Side-chain swaps in a nanobody against ferrous iron transport protein A

The target is archaeal ferrous iron transport protein A, possibly a single domain of it: MARIYGSQGALKMTVMSLDVVPEGSEARIVRIGGGRHVIMRLLAMGVTPGSLVRIISNKMHGPVVIEVRSVTIGIGRGIARKILVEVIR

The starting nanobody, numbered sequentially along the chain: EVQLAESGGGLVEPGGSLRLSCAASGRISSNTNLGWGRQAPGKQRELVATISSSGSTNYVDSVKGRFTISRDNAKNTVYLQMNSLKPEDTAVYYCNAKRPVDENIYEQSWGQGTQVTVSS

Predicted starting complex, target first:
């Protein structure tokens, strides 16, 4: 991230699937994969590309729990693997 | 949105009993699962008792036989009867609601918490 990369010319983004994001992290939704039914459910709950989420719980087994705005959502690991996020901090 | 309000916490001697209540308001569906979690000082919050919309219960081993969860769907209220209390039960107790929105997706809500302190 030094000047040789530039402050805006070489943005570094850590993109990963939601299921491996450490609890306590803040991330932005990049893409939601999977079946259309599941995608529509997530969109309706505010889990949309561009949304900020906070990872409340991720024990690497069982659901991944996130917070979107003021709503807390538990997401099964199979679904979480298909959600790509950009970890911000 | 679901709002949860706990009551019934307090100070009790070892071996004593307390009954916690949680009134749920707002959007509650007939398939909402209810529960109680607790957070002891310096520890992470853990679910200790759950009751499904069909009435099925589950308990962590440390409270089995001592705690009983029940629900009154007409009043949208969940209870935790805590008997034979031990100092290690000292924690803030939180009401929990999980509303399924799909097979592997649910909304989760927690209350503000009620303090339970077990000490001589």
């Amino acid at each position: 991230m030094a000047r040789i990369y530039g402050s805006q010319g070489a943005l570094k983004m850590t993109v990963m699937s939601l299921d491996v994001v450490p609890e306590g992290s803040e991330a932005r939704i990049v893409r939601i994969g999977g079946g259309r039914h599941v995608i529509m459910r997530l969109l309706a709950m505010g889990v949309t590309p561009g949304s900020l989420v906070r990872i409340i719980s991720n024990k690497m087994h069982g659901p991944v729990v996130i917070e979107v705005r003021s709503v807390t959502i538990g997401i099964g690991r199979g679904i979480a693997r298909k959600i790509l996020v950009e970890v911000i901090r | 949105e679901v709002q949860l309000a706990e009551s019934g916490g307090g100070l009790v001697e070892p071996g004593g009993s307390l009954r916690l209540s949680c009134a749920a308001s707002g959007r509650i569906s007939s398939n909402t699962n209810l529960g109680w979690g607790r957070q002891a000082p310096g520890k992470q919050r853990e679910l200790v008792a759950t009751i499904s919309s069909s009435g099925s219960t589950n308990y962590v081993d440390s409270v089995k036989g001592r705690f009983t969860i029940s629900r009154d769907n007409a009043k949208n209220t969940v209870y935790l009867q805590m008997n034979s209390l031990k100092p290690e039960d000292t924690a803030v107790y939180y009401c929990n609601a999980k509303r399924p929105v799909d097979e592997n997706i649910y909304e989760q809500s927690w209350g503000q918490g009620t303090q339970v302190t077990v000490s001589s």

All structures and binding effects here were computed, not measured, so even the plausible ones remain predictions.

The first trial, Glu107→Leu in the binder's CDR3, was predicted to be neutral. Glutamate had rested against the target's Met45 and Val71, whereas leucine kept only Met45. Either side chain apparently offered enough nonpolar surface, and the starting design was retained.

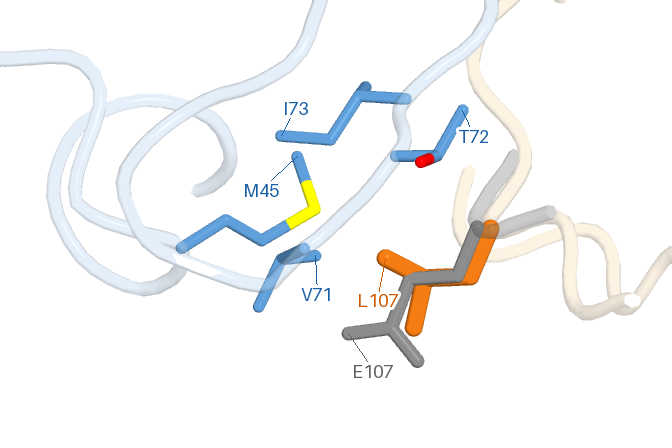
Glu107→Leu near the target's Met45 and Val71, with the old side chain gray, the new one orange and target residues blue. These views use one predicted model apiece and draw its polar contacts as dashes; the description keeps to bonds found in a majority of the models.

With Asn104→Asp + Tyr106→Phe + Glu107→Leu + Gln108→Glu, all in CDR3, computed binding went up. Binder positions 104, 106 and 108 kept their backbone hydrogen bonds to the target's Gly76, Gly74 and Thr72, respectively, and phenylalanine covered Pro63 and Gly74 as tyrosine had. These contacts did not explain the gain, and no single swap could be credited. All four were carried into the best design so far.

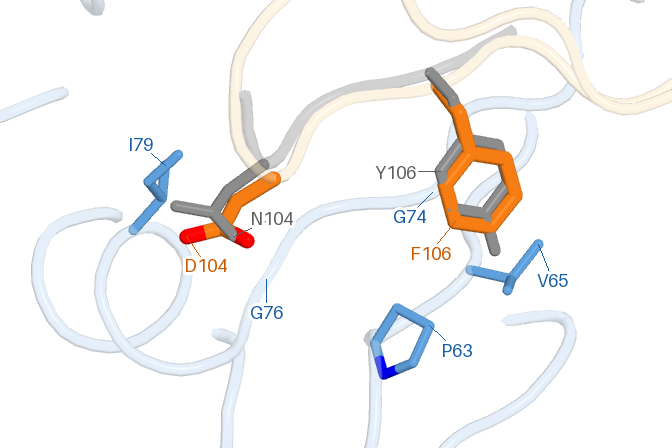
Tyr106→Phe and Asn104→Asp near the target's Pro63, Gly74 and Gly76.

Ile105→Asn + Phe106→Asp made the modelled interface deteriorate sharply, leaving no reliable binding arrangement. Isoleucine had nestled against the target's helical Leu42, Met45 and Ile79, and phenylalanine against Pro63. Burying polar groups on such greasy surfaces was probably too costly.

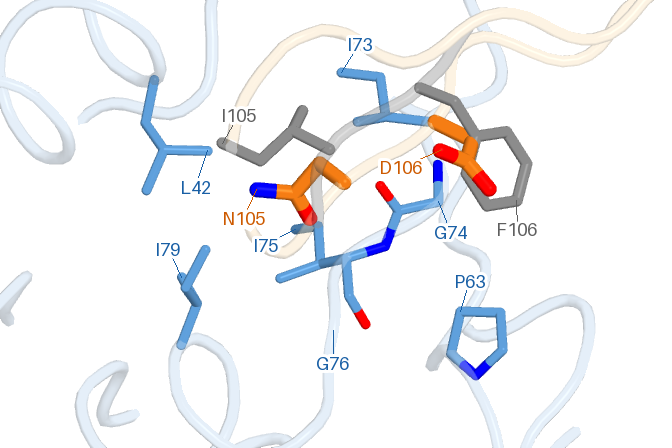
Ile105→Asn and Phe106→Asp laid onto the earlier pose, near the target's Leu42, Pro63 and Ile79.

Ser56→Arg, in CDR2, left computed binding about level. Neither residue made lasting contact with the target. The binder's Asp102 gained packing against the target's His37, without evident benefit, and the swap was not kept.

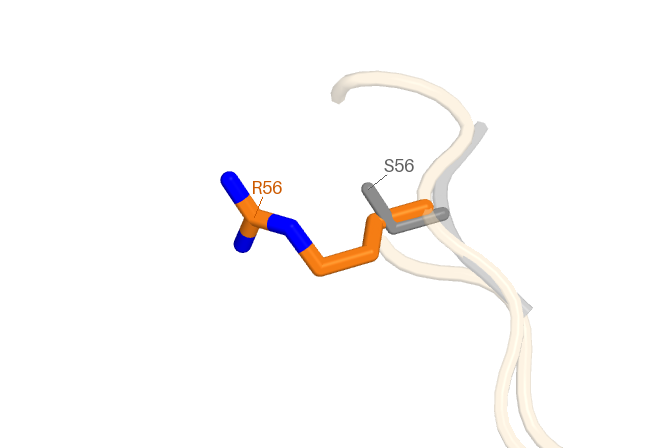
Ser56→Arg, with no target residue close enough to be drawn.

Computed binding went down steeply with Asp102→Glu + Ile105→Ser, and the binder could no longer be placed with confidence. Aspartate had hydrogen-bonded to the target's His37 and formed a salt bridge with Arg41. Glutamate preserved the charge, so the likelier cause was small, polar serine leaving isoleucine's hydrophobic site unfilled.

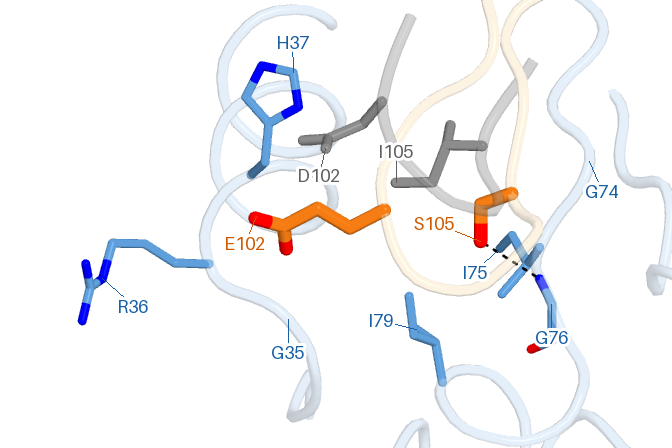
Ile105→Ser and Asp102→Glu near the target's His37 and Ile79.

Ser29→Gly + Ser53→Arg + Ser54→Gly + Asp102→Thr was predicted to be deleterious. The first three positions, in CDR1 and CDR2, had no stable target contacts before or after. Threonine still leaned on the target's Arg41 but lacked the salt bridge and the His37 hydrogen bond, and the binder's Val101 lost its backbone hydrogen bond to Arg41. The blame could not be assigned to one swap.

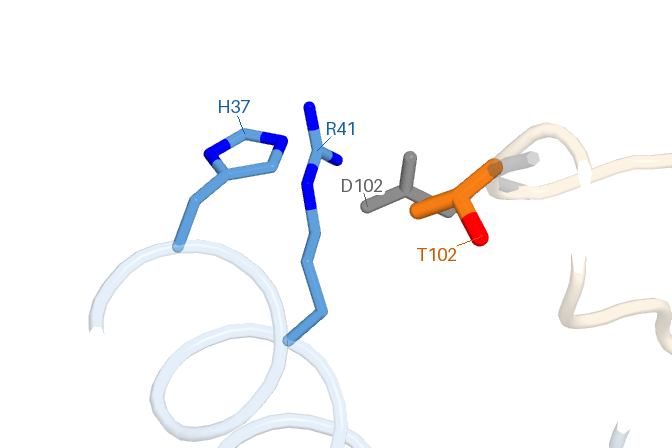
Asp102→Thr beside the target's His37 and Arg41.

Under Asp102→Asn + Phe106→Pro, the modelled interface deteriorated severely and no dependable pose remained. Asparagine removed the charge that had paired with the target's Arg41. Proline has neither an aromatic ring nor a backbone NH, so it may have disrupted both the packing on Pro63 and the pairing with the target's strand at Gly74.

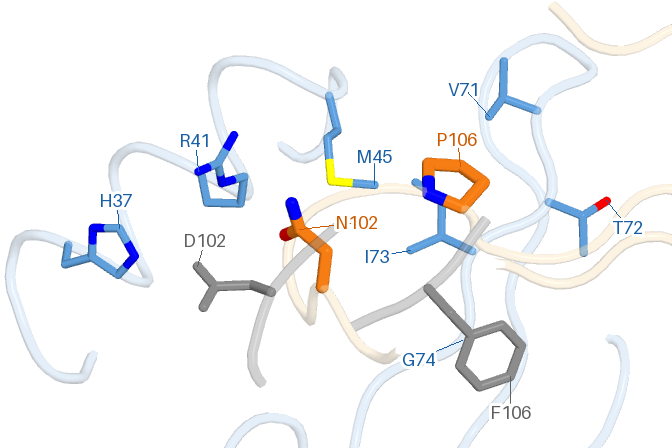
Phe106→Pro and Asp102→Asn laid onto the earlier pose, near the target's Arg41 and Gly74.

Leu107→Gly sent computed binding down. Where leucine had pressed against the target's Met45, glycine only grazed Met45 and Thr72, and the binder's Val101 lost its backbone bond to Arg41. Since glutamate and leucine had served equally, the position seemed to need some side-chain bulk, perhaps also to restrain the backbone.

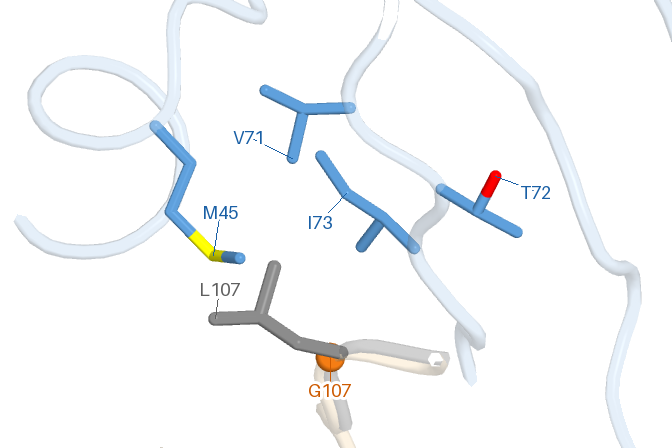
Leu107→Gly near the target's Met45 and Thr72.

Phe106→Leu was predicted to be strongly deleterious, with no trustworthy pose. This single swap showed that hydrophobic character alone was insufficient here. The flat ring of phenylalanine or tyrosine presumably lay across the target's Pro63 and Gly74 in a way that branched leucine could not.

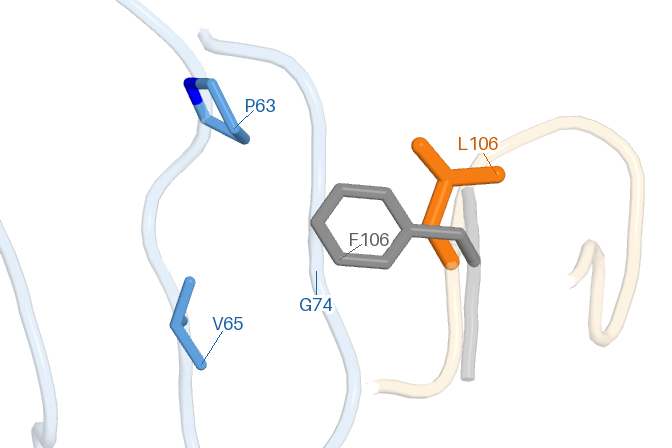
Phe106→Leu laid onto the earlier pose, near the target's Pro63, Val65 and Gly74.

The modelled interface improved with Lys98→Arg, at the base of CDR3. Lysine had made no persistent contact, while arginine just brushed the target's Pro63 and Val65, and the binder's Asp102 gained packing on His37. The broader guanidinium group may have helped seat the loop, though such light contacts were only a partial explanation. Arg98 joined the best design so far.

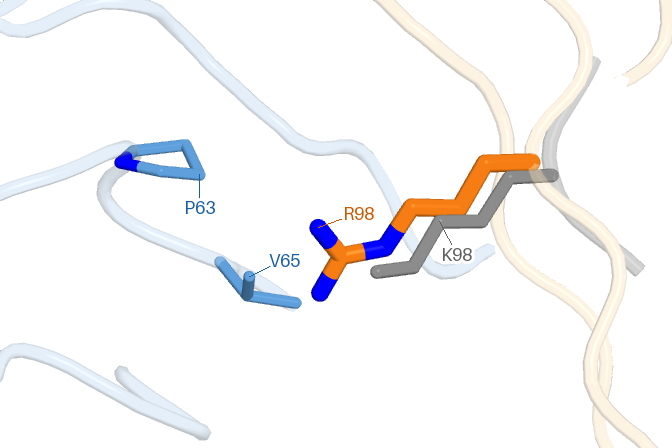
Lys98→Arg near the target's Pro63 and Val65.

After Val101→Leu + Asp104→Asn + Ile105→Phe + Phe106→Tyr, computed binding went far down and the pose became uncertain. Asn104 and Tyr106 had both been accommodated in the starting binder, which cast suspicion on the two enlarged side chains. Leucine and phenylalanine may have crowded the target surface around Met45, which valine and isoleucine had shared.

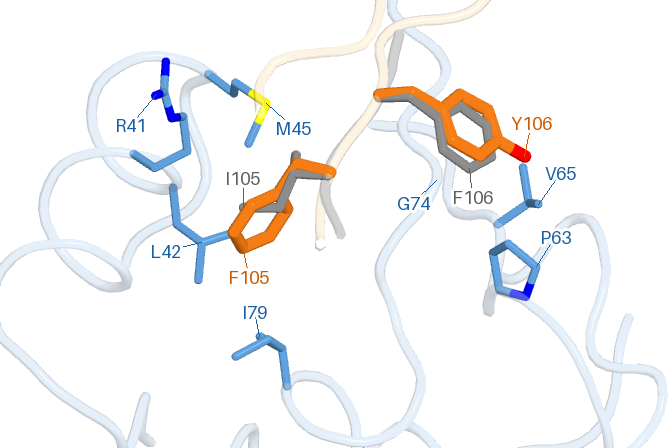
Ile105→Phe and Phe106→Tyr near the target's Leu42, Met45, Pro63 and Ile79.

Val101→Ile made no real difference to the modelled interface. Isoleucine kept valine's contact with the target's Met45 and also reached Arg41, but the binder's Asp102 lost its packing on His37. There was evidently room for an extra carbon, with no net reward, so valine stayed.

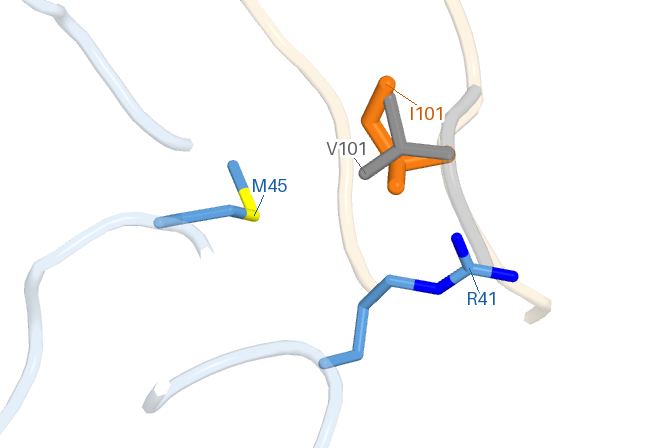
Val101→Ile beside the target's Arg41 and Met45.

A large drop in computed binding followed Glu108→Asn. Like glutamate, asparagine packed against the target's strand residue Thr72 and formed a backbone hydrogen bond with it. The side chain had become shorter and uncharged, but the contacts did not account for the loss.

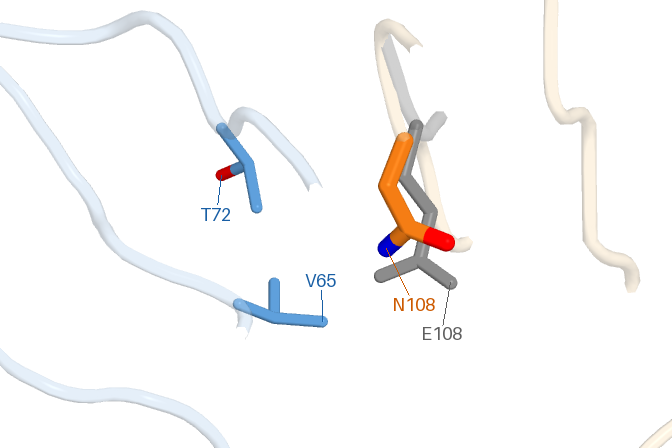
Glu108→Asn near the target's Val65 and Thr72.

Asp102→Asn + Glu103→Lys + Ile105→Lys + Glu108→Asp was predicted to be highly deleterious, and no convincing complex emerged. Lysine at 105 brought a charge to the target's Leu42, Met45 and Ile79, a plausible cause. However, the set also removed the charge paired with Arg41, reversed that of a residue skimming Ile79, and shortened the side chain at 108.

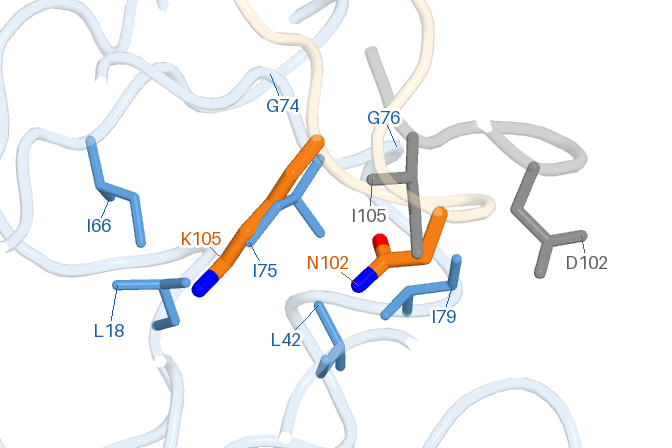
Ile105→Lys and Asp102→Asn laid onto the earlier pose, near the target's Leu42 and Ile79.

For Pro100→Phe + Asp102→Thr, computed binding went up. Neither residue at CDR3 position 100 held a steady target contact, and threonine gave up the His37 contacts and the salt bridge, keeping only packing on the target's Arg41. The salt bridge was therefore dispensable in this setting. Replacing proline may have let the loop settle differently, but neither swap was tested alone. Both entered the best design so far.

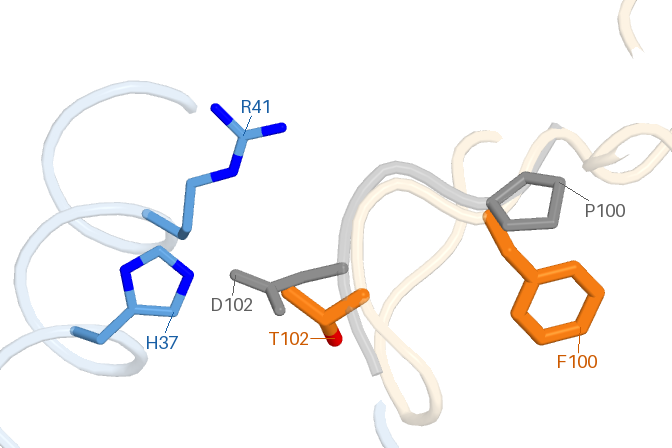
Asp102→Thr and Pro100→Phe, with the target's His37 and Arg41.

The modelled interface deteriorated greatly with Thr102→Val + Asp104→His + Leu107→Phe + Glu108→Tyr. Valine still met the target's Arg41, histidine kept the Gly76 backbone bond but lost Ile79, and phenylalanine exchanged Met45 for Val71. Tyrosine added Val65 and Ile73, and the binder's Trp110 gained packing and a hydrogen bond at Thr72, while framework Gln44 lost its hydrogen bond to the target's Lys59. The bulkier residues may have shifted the binder, a cost the new contacts did not offset.

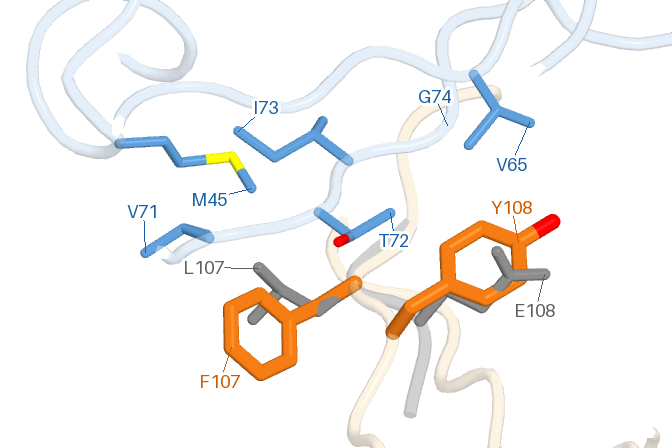
Glu108→Tyr and Leu107→Phe near the target's Met45, Val65, Val71 and Thr72.

On its own, Leu107→Phe was predicted to be neutral. The ring retained the target's Met45 and added Val71 and Ile73, while the binder's Glu108 stopped packing against Thr72. This swap alone thus could not explain the previous trial's loss. Leucine was kept.

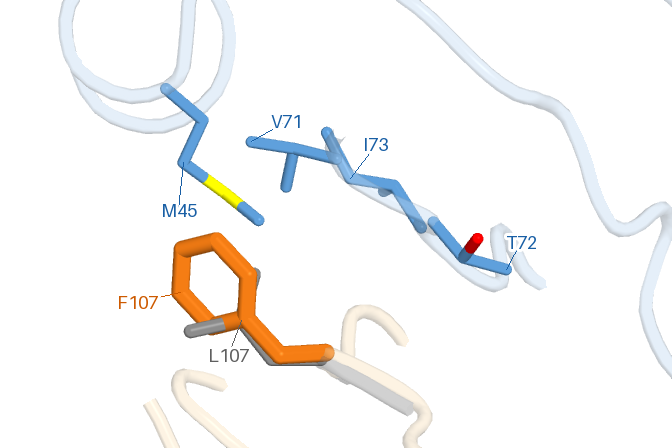
Leu107→Phe near the target's Met45, Val71 and Ile73.

Phe106→Arg + Leu107→Ile drove computed binding sharply down, with no credible placement of the binder. Isoleucine was a modest change at the tolerant position facing the target's Met45. The more probable cause was putting a flexible, charged side chain where the ring had covered Pro63 and Gly74.

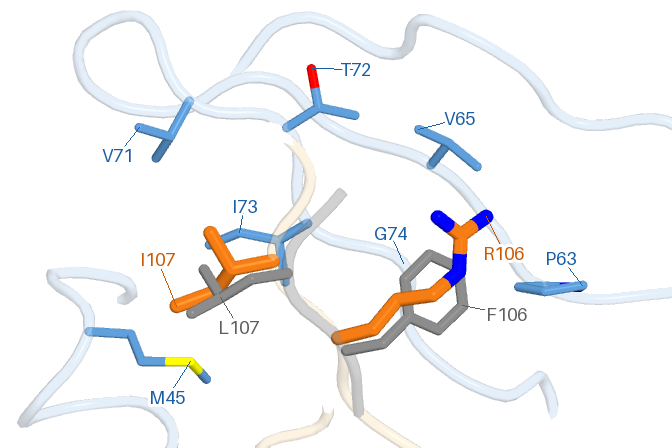
Phe106→Arg and Leu107→Ile laid onto the earlier pose, near the target's Met45, Pro63 and Gly74.

Asp104→Ser left the modelled interface essentially unchanged. Serine reproduced both the backbone hydrogen bond to the target's Gly76 and the packing on Ile79, suggesting that the negative charge mattered little. The swap was not adopted.

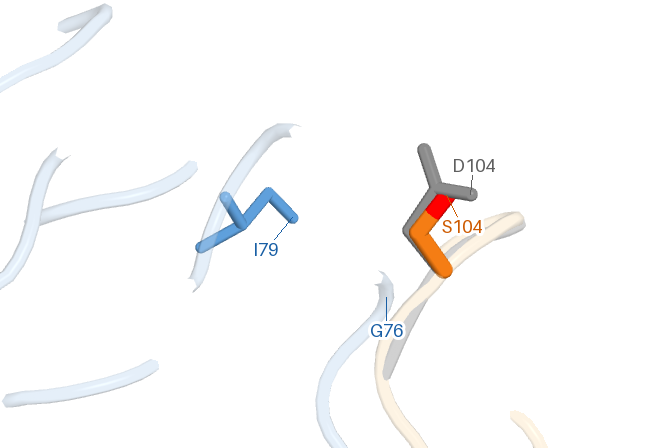
Asp104→Ser beside the target's Gly76 and Ile79.

The best design overall carried Lys98→Arg + Pro100→Phe + Asp102→Thr + Asn104→Asp + Tyr106→Phe + Glu107→Leu + Gln108→Glu. Its computed binding was far above that of the start, and its interface was modelled with confidence.

Its sequence: EVQLAESGGGLVEPGGSLRLSCAASGRISSNTNLGWGRQAPGKQRELVATISSSGSTNYVDSVKGRFTISRDNAKNTVYLQMNSLKPEDTAVYYCNARRFVTEDIFLESWGQGTQVTVSS

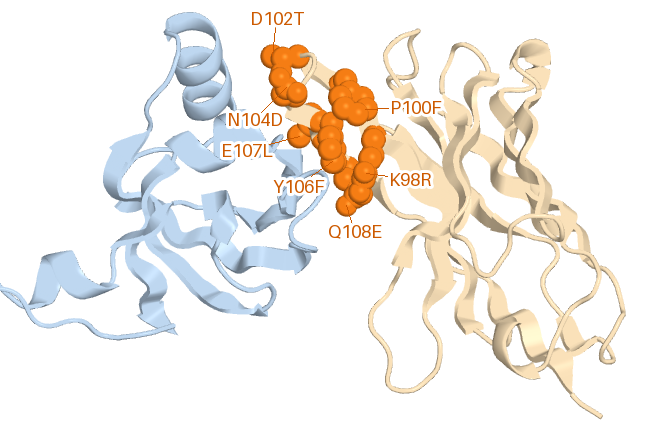
The whole final complex, with the target pale blue, the binder pale orange and side chains that differ from the start as orange spheres.

For this target, the predictions favored a CDR3 whose backbone at 104, 106 and 108 paired with the target's Gly76, Gly74 and Thr72, with framework Gln44 adding a hydrogen bond to Lys59. They favored an aromatic ring at binder position 106, over the target's Pro63 and Gly74, and isoleucine at 105, against Leu42, Met45 and Ile79, although 105 was never changed alone. Beside the target's Met45, valine or isoleucine suited 101, and leucine, phenylalanine or glutamate suited 107. A small polar residue sufficed at 104. Arginine was preferred at 98, glutamate at 108, and threonine at 102 when accompanied by Phe100.

The changes to avoid, on the same predictions, were polar, charged or bulkier residues at 105, non-aromatic residues at 106, glycine at 107 and asparagine at 108. Extra contacts did not by themselves raise computed binding.